# Designing a minibinder against RecX

The target is regulatory protein RecX from Omnitrophica bacterium.

Target sequence: MGDELKKAKNLAFRLLKYRDRSERELVNRLRKKKVSKEVIEKVIAELKSLSLLDDRKFAKSWIQERIRRGYGLLKIKAELKEKGIDQDLLKDLLENLNKDEWVLPQIRELAQKRIKKYNKIDLNVKRKVLSYLARRGFPYEKVIRVLKEL

Starting binder sequence: MKIEEKIKKKLEEIGSVLGKDSFRKMLKEILETDDPKEQLELAIEFVQIATQIIDSVREKVADDEEKRKKIRKLRAKLIDLYMLLLDLIDEKAQ

In silico complex, binder last:
Amino acid sequence: MGDELKKAKNLAFRLLKYRDRSERELVNRLRKKKVSKEVIEKVIAELKSLSLLDDRKFAKSWIQERIRRGYGLLKIKAELKEKGIDQDLLKDLLENLNKDEWVLPQIRELAQKRIKKYNKIDLNVKRKVLSYLARRGFPYEKVIRVLKEL
Amino acid sequence: MKIEEKIKKKLEEIGSVLGKDSFRKMLKEILETDDPKEQLELAIEFVQIATQIIDSVREKVADDEEKRKKIRKLRAKLIDLYMLLLDLIDEKAQ
Repeated sequence: MGDELKKAKNLAFRLLKYRDRSERELVNRLRKKKVSKEVIEKVIAELKSLSLLDDRKFAKSWIQERIRRGYGLLKIKAELKEKGIDQDLLKDLLENLNKDEWVLPQIRELAQKRIKKYNKIDLNVKRKVLSYLARRGFPYEKVIRVLKEL
Repeated sequence: MKIEEKIKKKLEEIGSVLGKDSFRKMLKEILETDDPKEQLELAIEFVQIATQIIDSVREKVADDEEKRKKIRKLRAKLIDLYMLLLDLIDEKAQ
């Protein structure tokens, strides 16, 4: 095996050690290190054969982590698109995050935690919480609906 | 060549943490295999199966910080072992 192939495999394994990666992310990282196209293809094929590189597995892990950190559908979807996850897979994995039964309780919990930072709850506080949750990727209309109930 | 003692210890550690009889049986098969190349290939299969189980467990322990930390550490050990085993096979192919 060539020296370039061994170095590329070592880099790929070190990246995977930290967390799952999408195929696009891994290809881009190897390209930035000037790894040739032929070597990149060989590394990607080997990692897929070992089940170490799998876009569905990566996307599930990413969604789970981002939800735990309090991010909403819009941000998670944008992040996964940037990572090269295709539209059909995104639709499949993110379907439940758009449902009111799931997302409104999540928004309510995060909003209540954020509101504890203020002495009184008025319109200015609600506007600050709205802006905060919107930046984290929660749809405006769902956040507004929750905030009206508080 | 026979499997190195440090690799054997790493496989034993992983099997112990996962706690399944199937890993004990797989480790026994690895240790009883005479052909060094076949032994390394069985070790890679062990690591592949362990990784699949870890991926499944990660989904189940999402809400438990202590278990998430343990699973993350175990996954890192598996990746290190993949690198070691693949390097050993590449050396024998030269």

All structures and binding outcomes here are computed, and none has been measured.

## Round 1: R58S

What happens when R58S shortens a side chain on the binder's third helix? The variant is predicted to bind more weakly, and the starting design remains the running best. Binder Arg58 forms a salt bridge with target Asp20, whereas the serine variant cannot be placed reliably. A short, neutral side chain probably cannot replace that charge pairing.

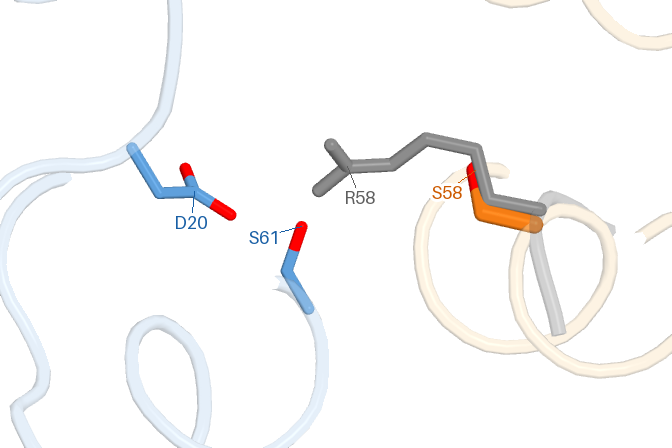
R58S beside target Asp20 and Ser61, with the old side chain gray, the new one orange and target residues blue. Here and below, any dashes link polar atoms that lie close in one sampled model; the text counts only contacts that most of the models share.

## Round 2: R72Q

Does removing a charge from the fourth helix with R72Q matter? The change is predicted to be harmless, but brings no gain and is not kept. Neither arginine nor glutamine holds a steady contact with the target here, which may explain the indifference.

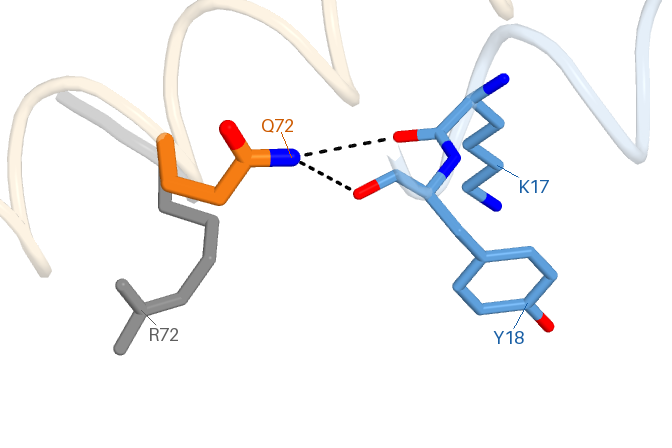
R72Q with target Lys17 and Tyr18.

## Round 3: I79E

How does the fourth helix take an acid, with I79E? The design ranks lower and is set aside. Binder Ile79 rests against target Phe13 and Lys17, and with glutamate no dependable arrangement emerges. An aromatic ring and the hydrocarbon stem of a lysine likely suit a nonpolar neighbor, despite the charge at the lysine's tip.

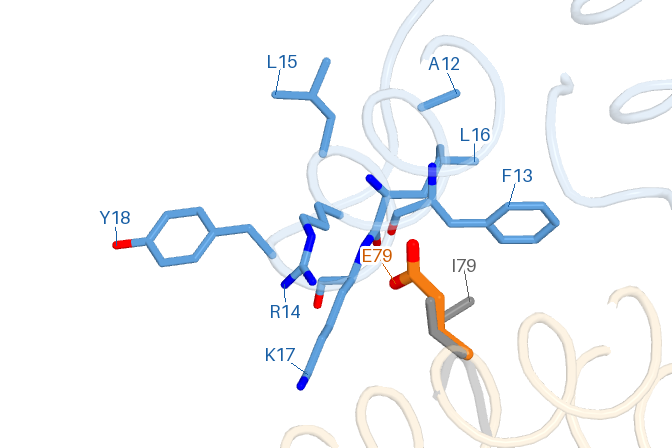
I79E laid onto the earlier pose, with target residues including Phe13, Leu16 and Lys17.

## Round 4: R75D

What if R75D reverses a charge on the same helix? The result is expected to be a weaker binder, so arginine stays. Binder Arg75 hydrogen-bonds to the backbone of target Leu16 and pairs with target Asp20. The variant's placement is uncertain, plausibly because aspartate cannot donate that bond and would repel the target's acid.

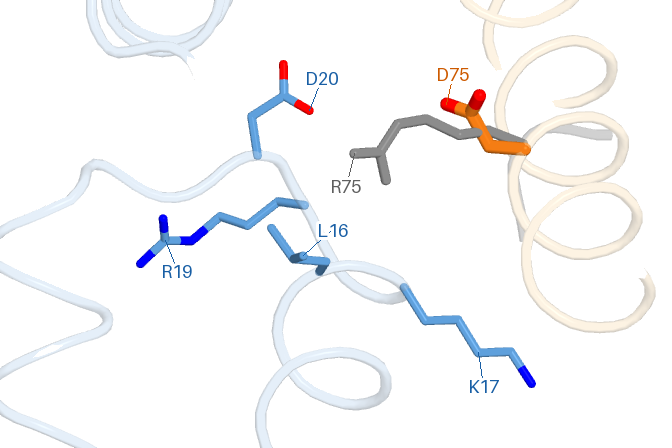
R75D laid onto the earlier pose, near target Leu16 and Asp20.

## Round 5: D80G, L86V and D87E

What comes of combining D80G, L86V and D87E along the fourth helix? The design ranks about level, and none is carried forward. Glycine gives up binder Asp80's packing and salt bridge with target Lys17. Binder Leu86 lies against target Phe13, while valine only grazes target Lys9, Glu46 and Leu50. Either acid at binder position 87 merely brushes the target, and binder Ile79 loses target Phe13. These losses seem tolerable together, though the contacts do not say why.

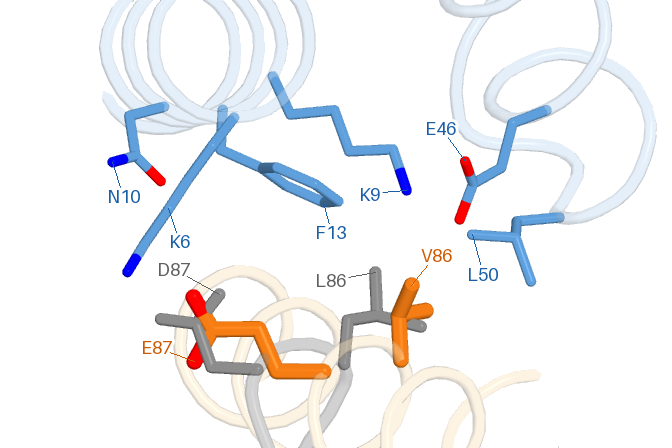
L86V and D87E with target Lys6, Lys9, Asn10, Phe13, Glu46 and Leu50.

## Round 6: R58P, D80S and D90E

And R58P on the third helix, with D80S and D90E on the fourth? This set is predicted to be harmful and is dropped. The original residues form salt bridges with target Asp20, Lys17 and Lys9, respectively, and the variant has no trustworthy docked position. Proline is a reasonable suspect, since it disrupts helices and losing binder Arg58 is costly in round 1, but its effect is not isolated.

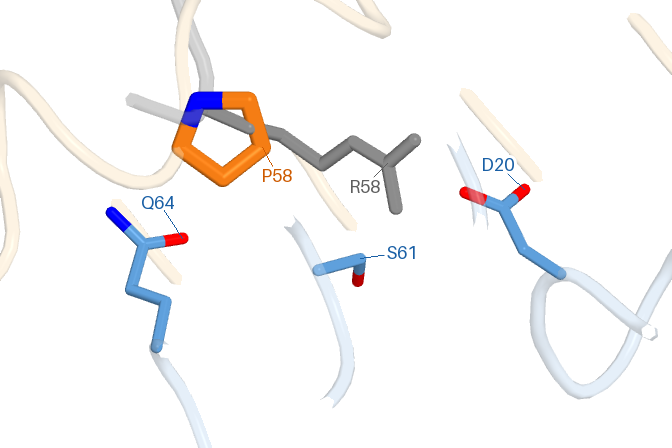
R58P laid onto the earlier pose, beside target Asp20, Ser61 and Gln64.

## Round 7: I79T

Can threonine stand in for isoleucine on the fourth helix? I79T is inferior by the score, so isoleucine remains. The original contacts with target Phe13 and Lys17 give way to an uncertain complex. Threonine is similarly branched but smaller and polar. Together with I79E, this suggests that the site needs hydrophobic bulk.

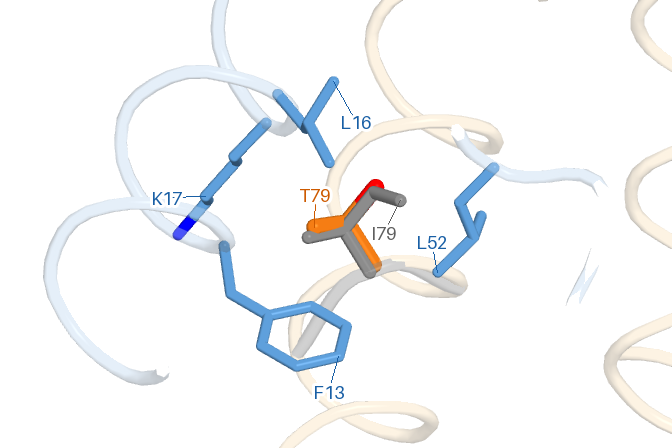
I79T laid onto the earlier pose, among target Phe13, Leu16, Lys17 and Leu52.

## Round 8: Q48K

What does a positive charge on the third helix do? With Q48K, the design is predicted to bind far more tightly and becomes the running best. Binder Gln48 leans on target Leu50, whereas lysine hydrogen-bonds to the backbone of target Ser49. That residue lies near the end of a target helix, where exposed carbonyl oxygens tend to welcome a positive donor, which may explain the gain.

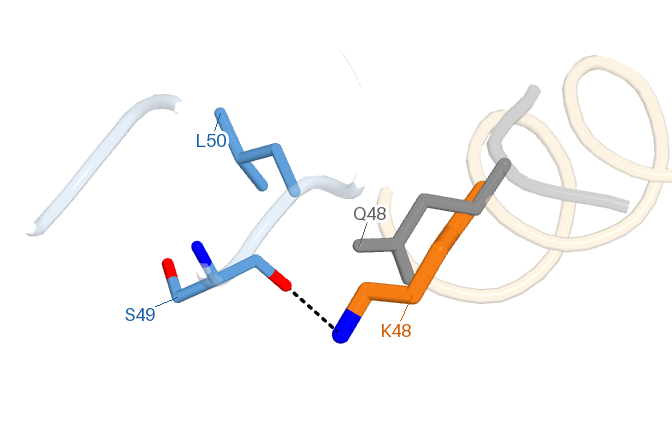
Q48K with target Ser49 and Leu50.

## Round 9: R68K

Is one base as good as another on the fourth helix? R68K ranks lower and is not retained. Binder Arg68 lies against the target's own Arg68 despite their like charges. Lysine keeps the charge nearby but loses the packing, perhaps because it lacks the flat group that lets arginines stack.

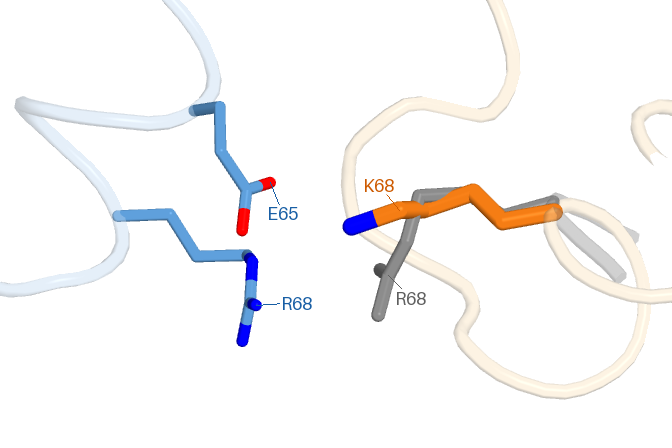
Binder change R68K beside target Glu65 and Arg68.

## Round 10: D55Y

How does an aromatic ring fare on the third helix? D55Y is predicted to bind about as tightly, leaving the running best unchanged. Binder Asp55 both touches target Lys57 and forms a salt bridge with it, while tyrosine keeps only the packing. The bridge may be dispensable, or the ring may compensate.

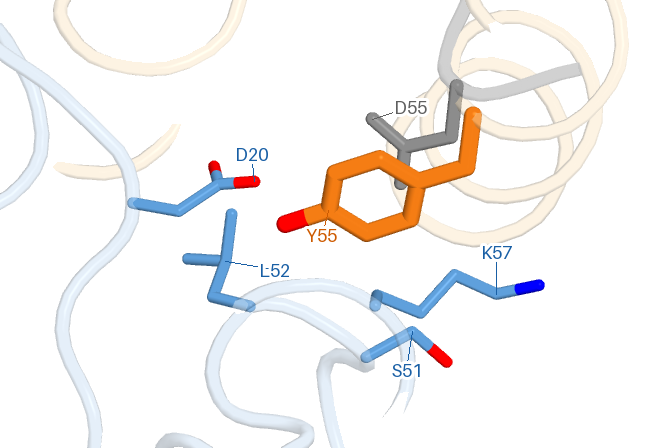
D55Y with target Asp20, Ser51, Leu52 and Lys57.

## Round 11: D55Q

What about an amide at that position? D55Q is superior by the score and joins Q48K in the running best. Glutamine leaves target Lys57, hydrogen-bonds to the backbone of target Ser51 and nestles against target Ser51 and Leu52. Unlike aspartate, it can donate a hydrogen bond, which may suit this loop.

The surroundings shift too. Binder Thr51 meets target Leu52, and binder Gln52 engages target Leu50 and the Ser49 backbone. Binder Arg68, Tyr82 and Leu86 lose their packing with target Arg68, Leu52 and Phe13, respectively, so the gain may reflect a resettling toward the third helix.

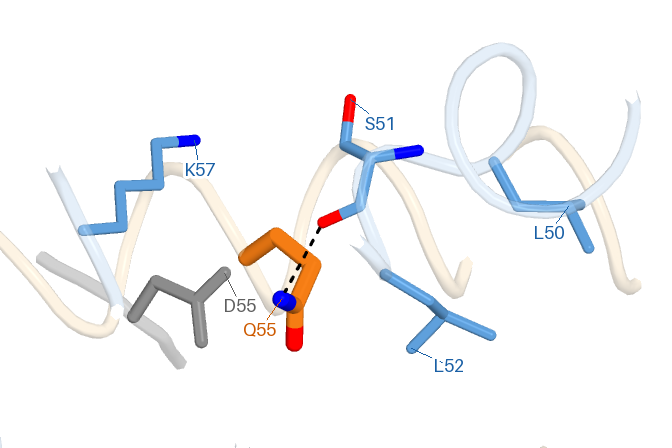
D55Q with target Leu50, Ser51, Leu52 and Lys57.

## Round 12: T51A

What follows if T51A trims the third helix? Binding is predicted to weaken, and threonine stays. Binder Thr51 sits against target Leu52, but alanine only skims target Leu50. Binder Gln52 and Gln55 also lose their hydrogen bonds to the target backbone. Although new packing appears elsewhere, threonine seems to help hold its neighbors in place.

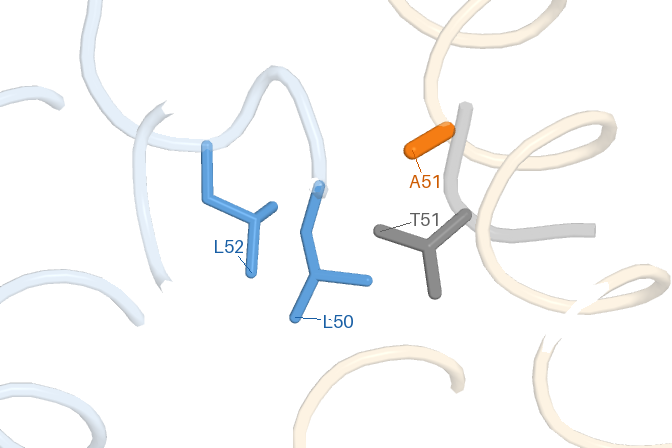
T51A with target Leu50 and Leu52.

## Round 13: R58K, D63G and R72Q

Where do R58K, D63G and R72Q, spanning the third helix, the following loop and the fourth, leave the design? It ranks about the same, and the set is not adopted. Binder Lys58 preserves the salt bridge to target Asp20, position 63 has no lasting contact either way, and binder Gln72 gains a hydrogen bond to the backbone of target Lys17. The changes could each be neutral or could offset one another.

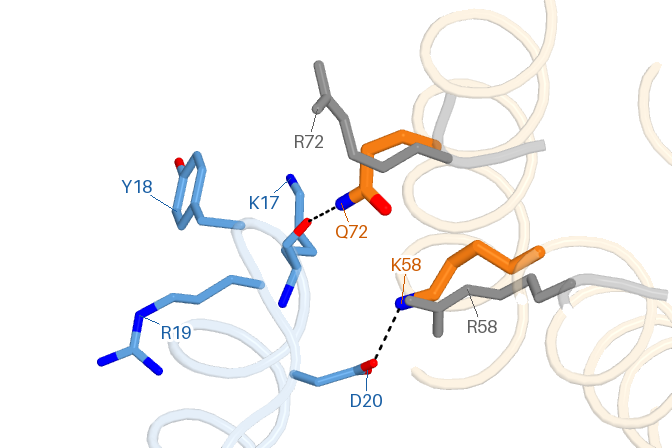
R58K and R72Q with target Lys17, Tyr18, Arg19 and Asp20.

## Round 14: R72Q

Does R72Q alone behave differently in the current running best? It is again predicted to be harmless and is again left out. Where arginine has no steady partner, glutamine just brushes target Lys17 and Tyr18. The previous round's hydrogen bond does not recur, suggesting that it depends on context.

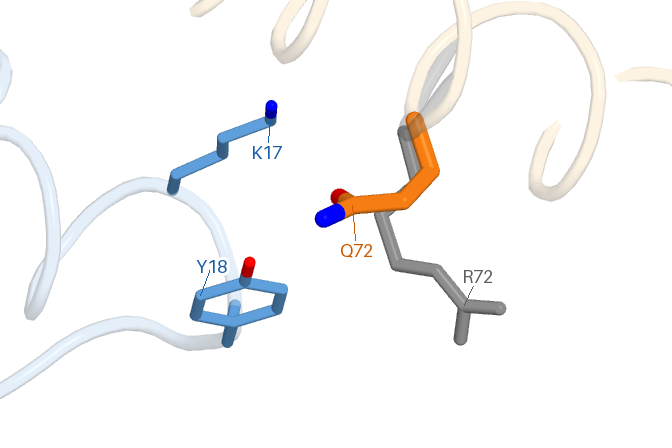
R72Q near target Lys17 and Tyr18.

## Round 15: S16D, Q52D and A62I

What of S16D on the first helix, Q52D on the third and A62I in the following loop? This design is expected to be a stronger binder and becomes the running best. Binder position 16 makes no steady contact before or after. Binder Asp52 trades glutamine's contacts with target Ser49 and Leu50 for a hydrogen bond to target Ser51. The bulkier binder Ile62 settles against target Gln64, which alanine scarcely reaches.

Binder Ile44 and Val47 also close onto target Leu50, with Ile44 reaching target Ser49. Meanwhile binder Thr51 loses target Leu52, and binder Gln55 loses target Ser51. Added nonpolar packing may help, but no single change can take the credit.

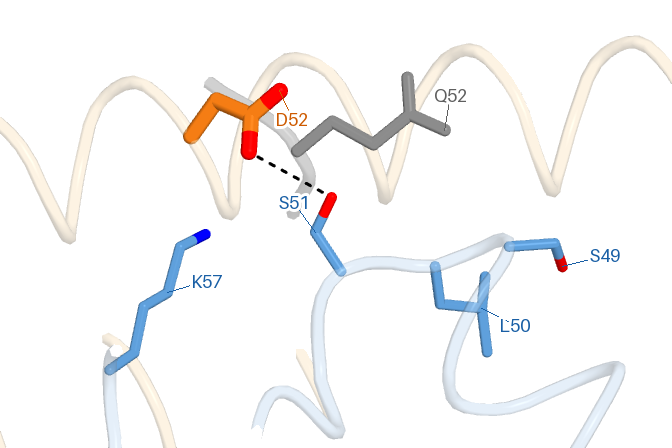
Q52D with target Ser49, Leu50, Ser51 and Lys57.

## Round 16: R58K

How does R58K fare by itself on the third helix? It is predicted to bind far more weakly, so arginine stays. The salt bridge to target Asp20 survives, but binder Ile44 and Val47 lose their packing around target Leu50. New backbone hydrogen bonds, from binder Lys48 to target Ser49 and binder Tyr82 to target Leu50, apparently do not compensate. Since lysine is tolerated in round 13's combination, arginine's geometry may matter especially in this arrangement, or the accompanying changes there may mask a cost.

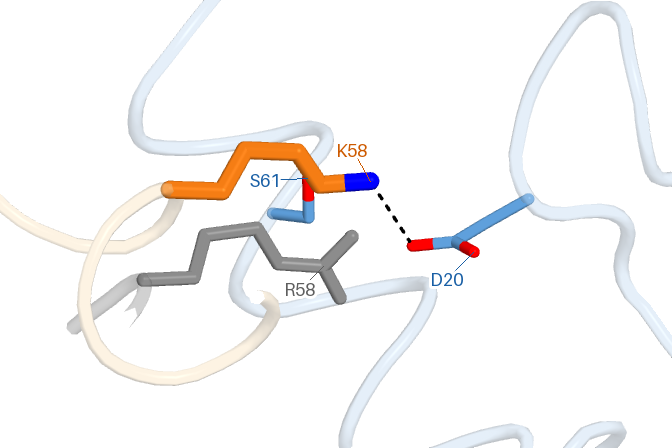
R58K with target Asp20 and Ser61.

## What RecX wants from a binder

The overall best design comes from round 15 and carries S16D, Q48K, Q52D, D55Q and A62I. It ranks far higher than the start, and its interface is predicted with confidence.

Final sequence: MKIEEKIKKKLEEIGDVLGKDSFRKMLKEILETDDPKEQLELAIEFVKIATDIIQSVREKVIDDEEKRKKIRKLRAKLIDLYMLLLDLIDEKAQ

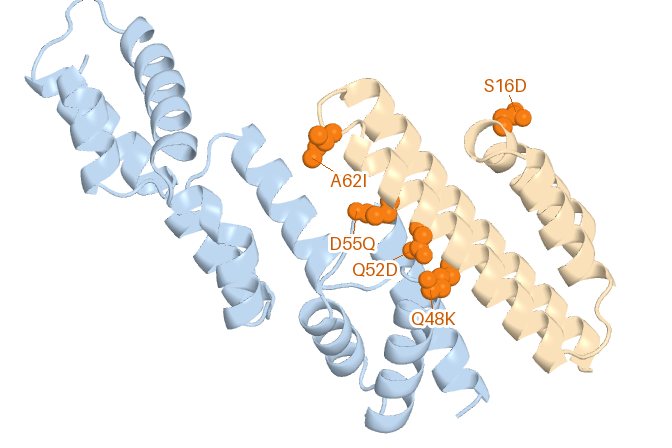
The final complex, with the target pale blue, the binder pale orange and side chains that differ from the start as orange spheres.

On the binder's fourth helix, the predictions favor hydrophobic bulk over target Phe13. Binder Ile79 supplies it, joined by Tyr82 and Met83, which are never varied. They also favor arginines at binder positions 58 and 75, facing target Asp20, and arginine over lysine at 68.

Along target Ser49 to Leu52, the predictions favor a third helix with lysine at 48, threonine at 51 and glutamine at 55. Their partners can shift: in the final model, binder Lys48 rests on target Leu50, Thr51 bonds to that residue's backbone, and Gln55 lies against target Lys57. Binder Asp16, Asp52 and Ile62 are supported only as a group.

The predictions argue against polar residues at binder position 79, an acid at 75, alanine at 51 and replacing Arg58, where even a lysine that keeps the salt bridge can be costly.